# Tuning a minibinder against a GntR-type helix-turn-helix protein

The target is an HTH gntR-type domain-containing protein from unclassified Candidatus Omnitrophota, possibly just one domain of it: MINFSIKFQSGVPIYEQIIYAVKKAIVSEQLRPGDTFPSVRELSKDLRINPNTAQKVIAHLVREKLLIIKPGIGSVVSELKEATDLQRKEILDTEIEKLVVEAKRLLINKKEVIDAVKSHWNLDNEE

The starting design is a 73-residue minibinder: QVSPKRARAVYALLEEAKEAGASVKAIKRLVKSLAKNKDEYYEFMLYAAFILPDDDEFFADDDDDFDFFDDDQ

This is the structural model for those sequences.
Amino acid sequence: MINFSIKFQSGVPIYEQIIYAVKKAIVSEQLRPGDTFPSVRELSKDLRINPNTAQKVIAHLVREKLLIIKPGIGSVVSELKEATDLQRKEILDTEIEKLVVEAKRLLINKKEVIDAVKSHWNLDNEE
Amino acid sequence: QVSPKRARAVYALLEEAKEAGASVKAIKRLVKSLAKNKDEYYEFMLYAAFILPDDDEFFADDDDDFDFFDDDQ
Repeated sequence: MINFSIKFQSGVPIYEQIIYAVKKAIVSEQLRPGDTFPSVRELSKDLRINPNTAQKVIAHLVREKLLIIKPGIGSVVSELKEATDLQRKEILDTEIEKLVVEAKRLLINKKEVIDAVKSHWNLDNEE
Repeated sequence: QVSPKRARAVYALLEEAKEAGASVKAIKRLVKSLAKNKDEYYEFMLYAAFILPDDDEFFADDDDDFDFFDDDQ
């Protein structure tokens, strides 16, 4: 059973929104290592999405090693692992560059971006 | 809907096929022949993807050609 809800936004692929919500749940410890993850049918039913979309979501999470498949049990949340070199480059090089270009295009200054990063980084540590 | 006992038996067969050198395509055909409904097909294909080499194209291949169970009712 999913322990979190997703409010889908138009203009963003449903697939991407679900993956992001699961990643947020994992880093916020709403989903913890060893927790069972819904089956394709359960995920499709709980989120009211096409089973093909649910399957692709789970397959993606398994490929990123955020889920593992245990025979007889199903998909299980994995322990967080250090980024590979490729994952690190994707985050620190590619995605950050995209963010900076768009922020500059919208005249959002460097300090605003850094402050926002600090805020989101400490979201789970807020009291 | 997927029985844990049946799933383990199917997963063992998929592993044996991989160990015997079956191609990705052959393993996909095996899943299609073993699955009794869409729920089983989805879960057995996830396991097949999990045990096979990291293949970004595993689910990319005409992923909407997937209705041979039609309604499953």

The target site combines helical residues (including Val40, Arg41, Pro51, Asn52, Gln55, Ile58, Ala59, Val62 and Arg63), strand residues such as Ile69, and loop residues Lys65, Pro71 and Gly72. The binder lays helix 3 across it, with helix 1 beside the target's Pro71 and a loop near its Arg63.

Nothing here is measured in a lab: structures and outcomes alike are computed. Each round is built on, and compared with, the best design so far, called the template.

## Round 1: R8K

Binder Arg8, in helix 1, rests against target Pro71. The R8K variant is predicted to bind about as tightly as the template, which stays unchanged. Lysine keeps the contact, so arginine's guanidinium group seems dispensable.

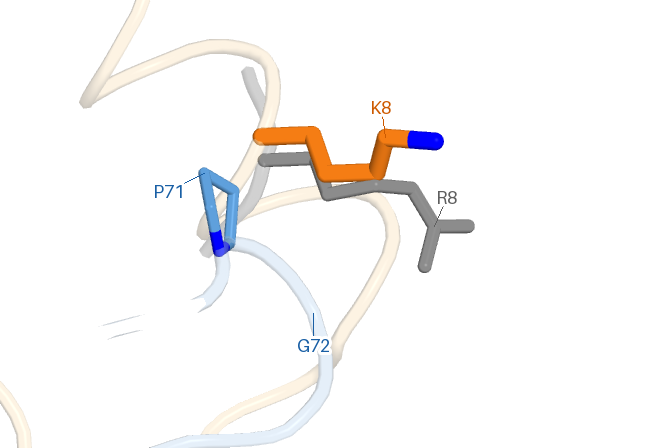
R8K beside target Pro71 and Gly72, with the old side chain gray, the new one orange and target residues blue. These views use one predicted model apiece and draw its polar contacts as dashes; only those that persist from model to model count as bonds in the text.

## Round 2: Y42V

Binder Tyr42, in helix 3, packs against target Val40, Pro51 and Gln55, with a backbone hydrogen bond to Gln55. Modelling Y42V suggests poorer binding, and it is dropped. No reliable binding mode emerges; short, branched valine probably cannot reach across this patch.

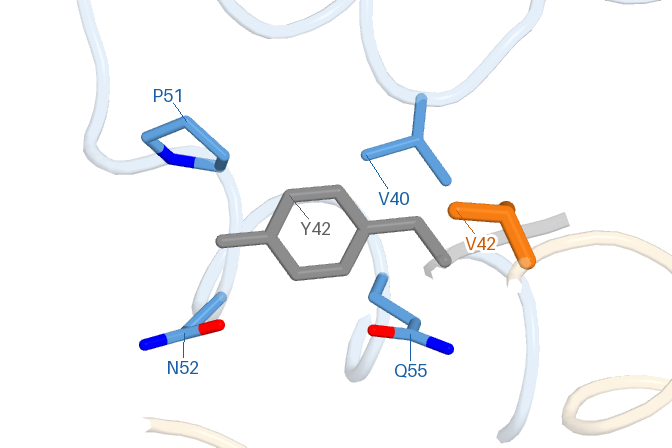
Y42V with target Val40, Pro51, Asn52 and Gln55.

## Round 3: L46Y

One helical turn along, binder Leu46 sits against target Gln55, Ile58 and Ala59. With L46Y the predicted interaction loses strength, so leucine stays. The variant's placement is uncertain, but a large ring with a polar tip plausibly crowds this mostly nonpolar spot.

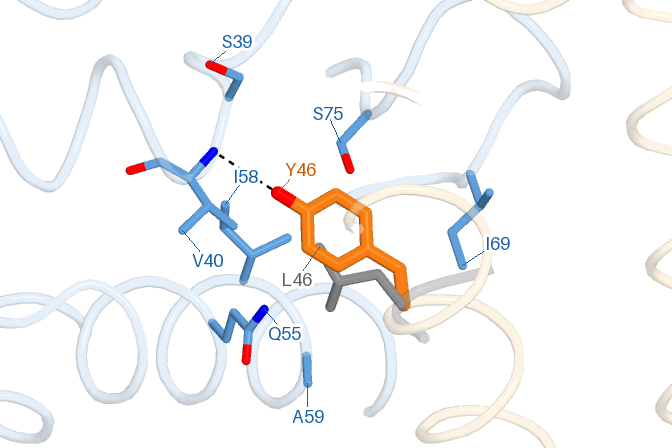
L46Y with target residues including Gln55, Ile58, Ala59 and Ile69.

## Round 4: E43P/Y47R

In helix 3, binder Glu43 hydrogen-bonds to the backbone of target Val40, and binder Tyr47 leans on target Ile69. The E43P/Y47R complex is predicted to be less tight than the template and is discarded. It has no dependable geometry. Proline could distort the helix, and arginine puts charge against a hydrophobic residue, but their effects cannot be separated.

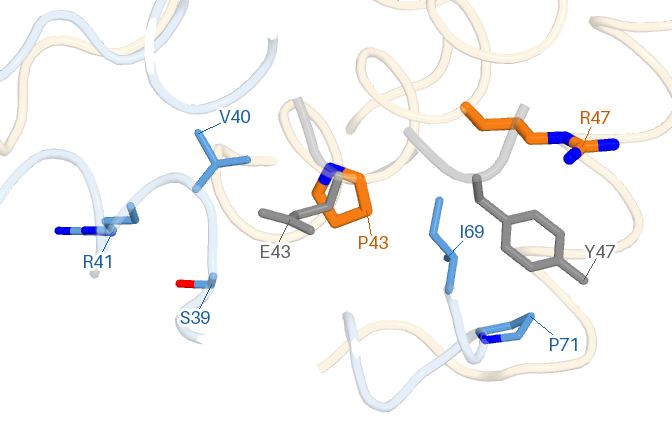
E43P/Y47R with target Ser39, Val40, Arg41, Ile69 and Pro71.

## Round 5: E43R

Now binder Glu43, the partner of target Val40's backbone, changes alone. The calculation suggests poorer binding for E43R, so the template stands. Again the binder finds no convincing position. Arginine cannot accept a hydrogen bond as glutamate does, and nearby target Arg41 may repel it.

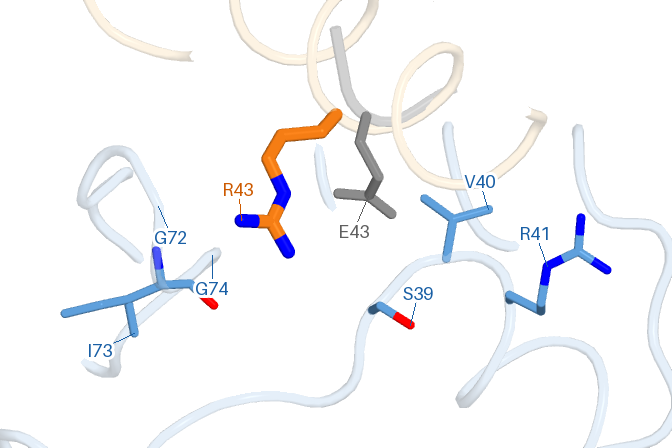
E43R with target residues including Ser39, Val40 and Arg41.

## Round 6: R8I

Binder Arg8, on target Pro71, becomes a branched hydrophobic residue. The R8I interaction is predicted to keep the template's strength and is not adopted. Isoleucine also touches Pro71, implying that this contact needs no charge.

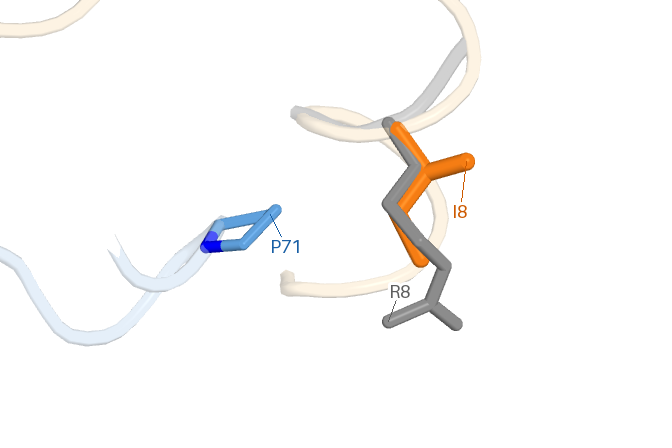
R8I near target Pro71, with the old binder laid onto the new pose.

## Round 7: F50Q

Binder Phe50, in helix 3, packs against target Val62 and Ile69. The F50Q variant is predicted to bind more tightly and becomes the template.

Glutamine retains both contacts and adds a hydrogen bond to Ile69's backbone. That likely explains the gain: a strand's edge can expose polar backbone groups that an amide can satisfy and a phenyl ring cannot.

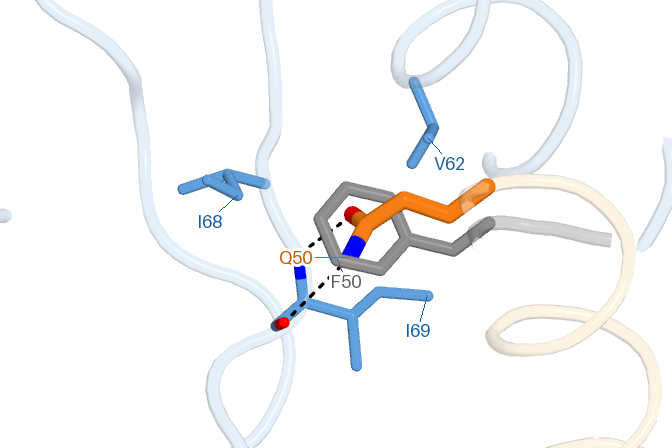
F50Q with target Val62, Ile68 and Ile69.

## Round 8: L46M

Binder Leu46 now touches target Ile69 as well as Gln55, Ile58 and Ala59. Modelling L46M suggests poorer binding, and leucine is retained. No trustworthy arrangement appears. Since flexible, nonpolar methionine loses out as tyrosine does, leucine's compact, branched shape probably matters beyond hydrophobicity.

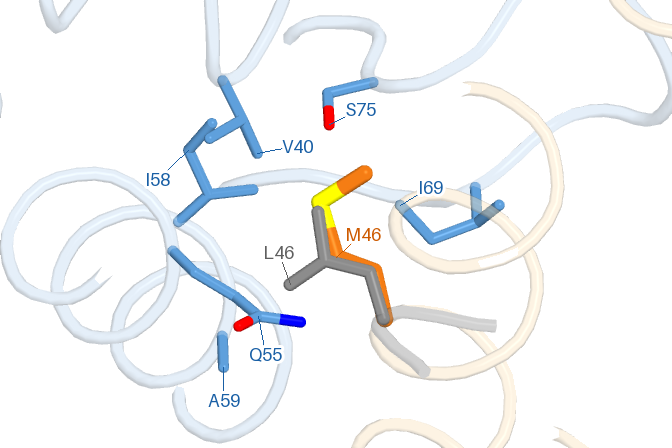
L46M with target residues including Gln55, Ile58, Ala59 and Ile69.

## Round 9: R8H

Binder Arg8, still against target Pro71, is exchanged for a small ring. The predicted interaction holds its strength with R8H, leaving the template as it is. Histidine makes the same contact, which apparently asks little of side-chain shape.

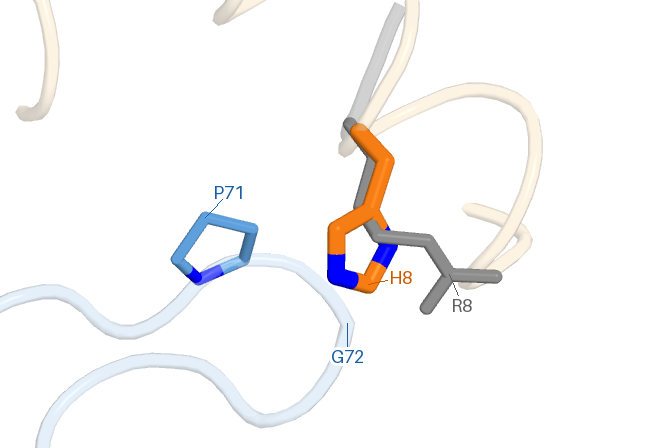
R8H with target Pro71 and Gly72.

## Round 10: R8K/P53I

Binder Arg8 touches target Pro71, while binder Pro53, in the loop after helix 3, has no lasting target contact. The R8K/P53I complex is predicted to be tighter, and both substitutions are carried forward.

Lys8 stays on Pro71. Ile53 packs against target Arg63 and Lys65 and makes a backbone hydrogen bond to Arg63. The binder shifts: its Phe59 trades target Gln55 for Arg63, and its Tyr42 and Glu43 lose their earlier hydrogen bonds. Replacing proline frees a backbone NH and loosens the loop, which could help. R8K's earlier neutrality also points toward position 53, but P53I is not tested alone, so the credit stays with the pair.

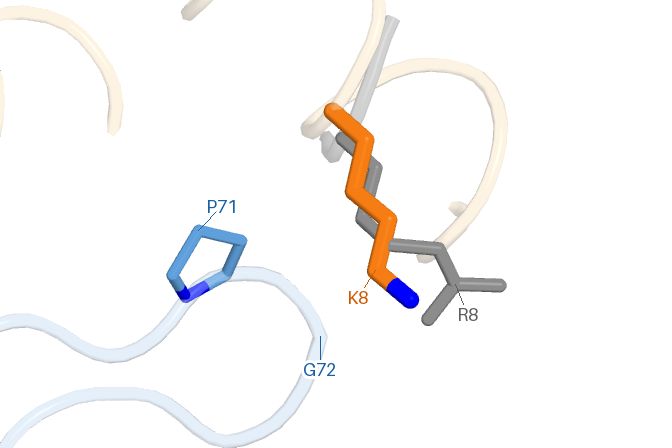
The R8K substitution with target Pro71 and Gly72.

## Round 11: Q50Y

Binder Gln50 contacts target Val62 and Ile69 and hydrogen-bonds to the latter's backbone. The prediction for Q50Y is poorer binding, so glutamine remains.

Tyrosine touches only Ile69, without the hydrogen bond. Binder Pro4, Lys8 and Leu46 also lose their contacts with target Gly72, Pro71 and Ile69, respectively. Like phenylalanine, tyrosine seems less suited to this strand than a slim amide.

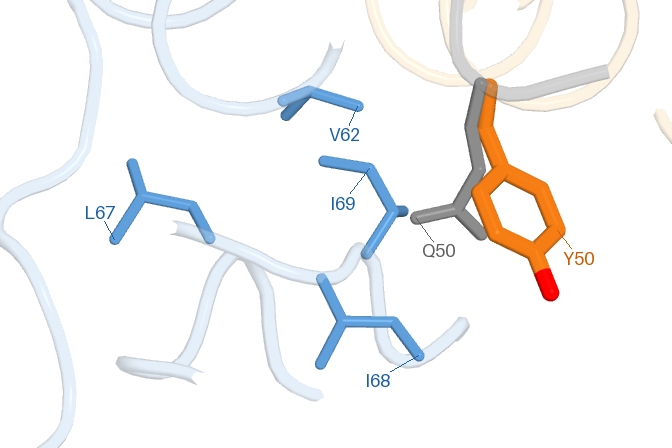
Q50Y with target Val62, Leu67, Ile68 and Ile69.

## Round 12: F66A

Binder Phe66, a loop residue, only grazes target Asn52. The F66A interaction is expected to match the template's strength and is not taken up. Alanine is just as marginal, so the ring probably contributes little.

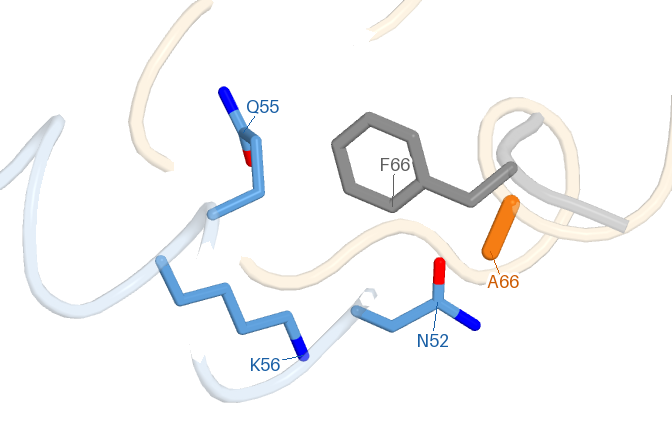
F66A with target Asn52, Gln55 and Lys56.

## Round 13: D39S

Binder Asp39, in helix 3, forms a salt bridge with target Arg41. The D39S variant is predicted to bind about as tightly, and the template is unchanged. Serine has no persistent contact, while binder Ala7 picks up target Pro71. The bridge may be worth little because water competes for its charges.

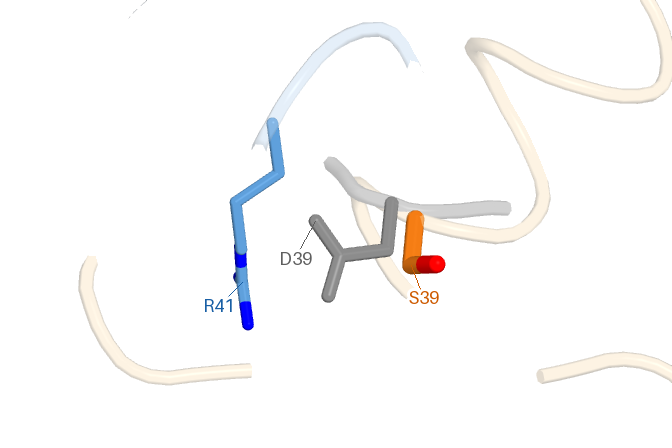
D39S with target Arg41.

## Round 14: F59L

Binder Phe59, in a loop, lies against target Ala59 and Arg63. Modelling F59L suggests much poorer binding, and it is rejected.

Leucine keeps only Arg63, while binder Pro4 loses target Gly72 and binder Leu46 loses target Val40. A broad, flat ring may brace the loop against the target helix in a way leucine cannot, though these few lost contacts do not fully explain so large a drop.

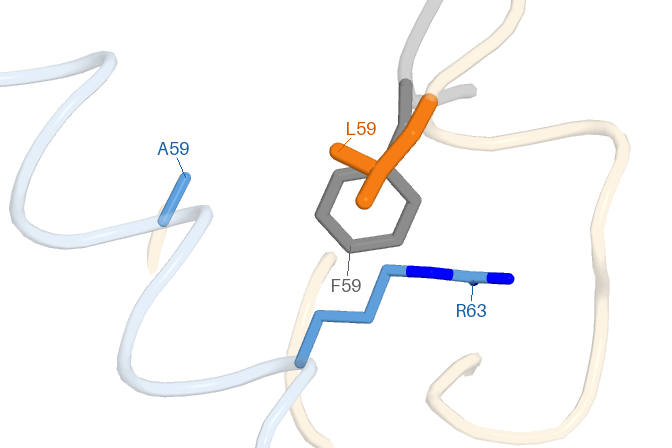
F59L with target Ala59 and Arg63.

## Round 15: E15R

Binder Glu15, in helix 1, has no consistent contact with the target. With E15R the predicted interaction gains strength, making this the new template.

Arg15 makes no steady contact either. Instead, binder Ala7 gains target Pro71, binder Ala49 gains target Ala59, and binder Ile53 gains target Val62, while binder Pro4 and Lys8 ease off the target's loop. The charge reversal may change how this acidic binder's helices settle, but the contacts reveal no direct cause.

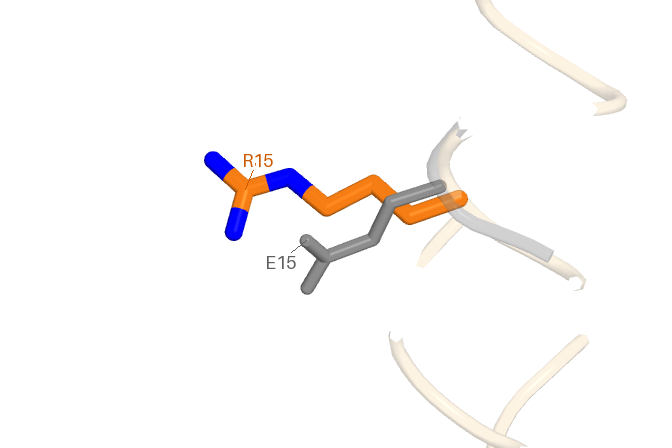
E15R, with no target residue close enough to be drawn.

## Round 16: I53V

Binder Ile53 packs against target Val62, Arg63 and Lys65, with a backbone hydrogen bond to Arg63. The I53V complex is predicted to be about as tight, so isoleucine stays. Valine gives up Val62 but keeps the rest, suggesting that isoleucine's extra carbon matters little.

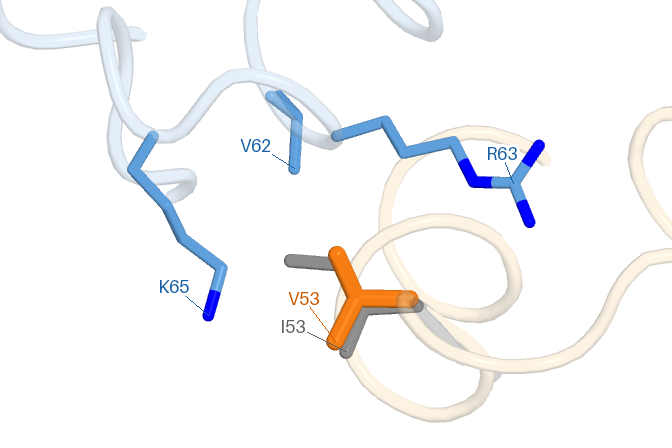
I53V with target Val62, Arg63 and Lys65.

## Round 17: Y42K

Binder Tyr42 now covers target Val40, Pro51, Asn52 and Gln55 and hydrogen-bonds to Asn52. The calculation suggests essentially unchanged binding for Y42K, and tyrosine is kept.

Lysine reaches all but Val40, with a backbone hydrogen bond to Gln55 replacing the bond to Asn52. Binder Lys8 regains target Pro71, while binder Ala49 and Phe59 lose target Ala59. Length may therefore matter more than aromaticity at position 42, although valine's loss comes from an earlier template.

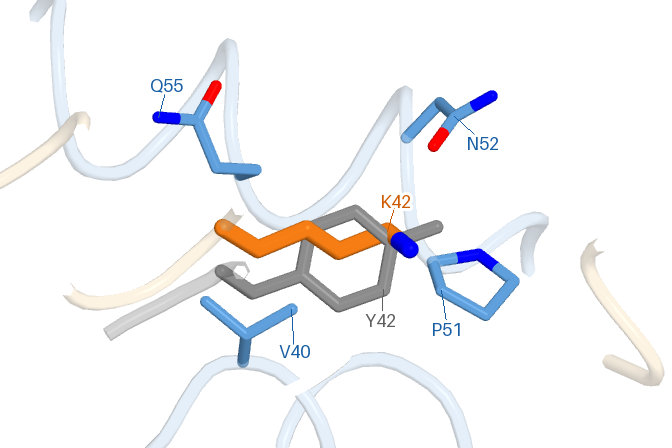
Y42K with target Val40, Pro51, Asn52 and Gln55.

## Round 18: P4S

Binder Pro4, in helix 1, just brushes target Gly72. The P4S interaction is predicted to retain the template's strength and is not adopted. Serine's contact is equally faint, as befits a position on the rim.

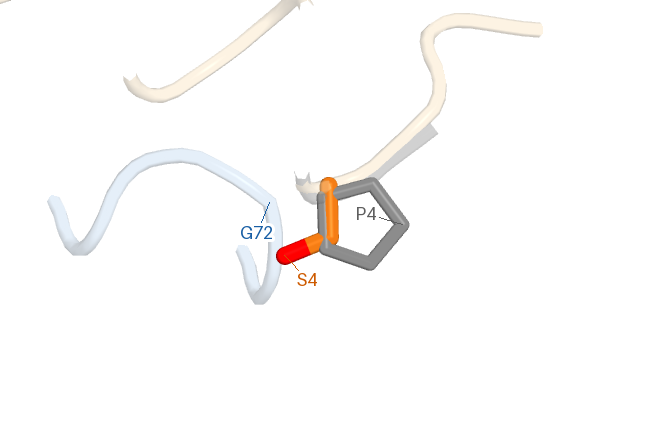
P4S with target Gly72.

## Round 19: K8E

Binder Lys8 by now scarcely reaches target Pro71. The K8E variant is predicted to bind about as tightly, so lysine remains. Glutamate hardly touches Pro71 either, and charge appears unimportant here.

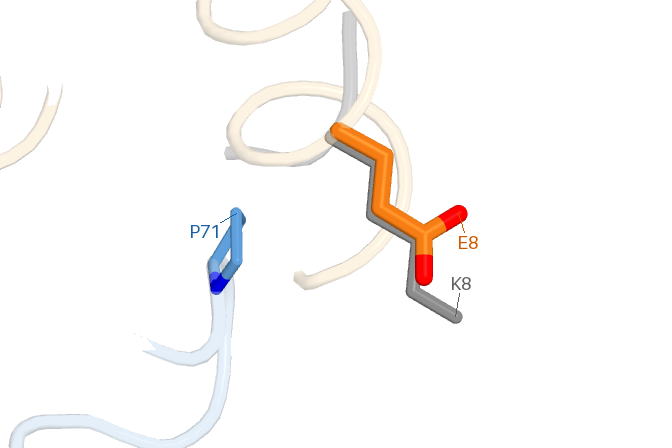
K8E with target Pro71.

## The final design

The best design is the round 15 template, R8K/E15R/F50Q/P53I. It is predicted to bind far better than the start, with a confidently modelled interface.

Final sequence: QVSPKRAKAVYALLREAKEAGASVKAIKRLVKSLAKNKDEYYEFMLYAAQILIDDDEFFADDDDDFDFFDDDQ

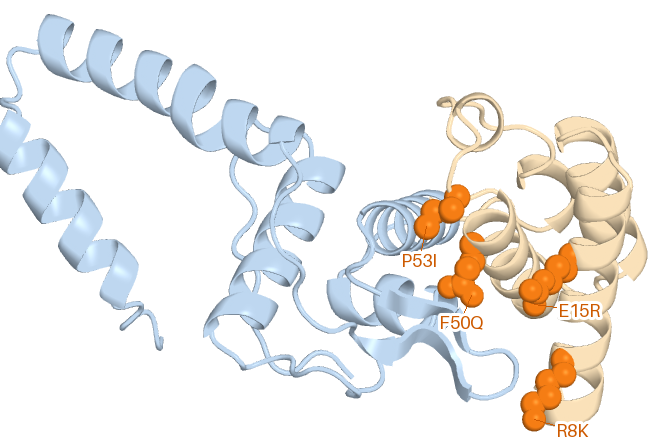
The final complex, with the target pale blue, the binder pale orange and side chains that differ from the start as orange spheres.

## What this target wants from a binder

The predictions favor a helix carrying three features: a long side chain at binder position 42 (tyrosine or lysine) over target Pro51, Asn52 and Gln55; leucine at 46 against target Ile58, Ala59 and Ile69; and glutamine at 50 to hydrogen-bond with target Ile69's backbone.

Beyond the helix, they favor phenylalanine at binder position 59 against target Arg63, and isoleucine or valine at 53, whose backbone hydrogen-bonds to that same arginine. Binder Arg15 helps, apparently indirectly. Binder Tyr11 and Tyr47 on target Pro71, and the salt bridge from binder Asp56 to target Arg63, belong to the final interface but are not tested individually. Binder positions 4, 8, 39 and 66 tolerate the substitutions tried.

In the binder, the predictions argue against valine at 42, arginine at 43, the E43P/Y47R pair, tyrosine or methionine at 46, phenylalanine or tyrosine at 50 and, most strongly, leucine at 59.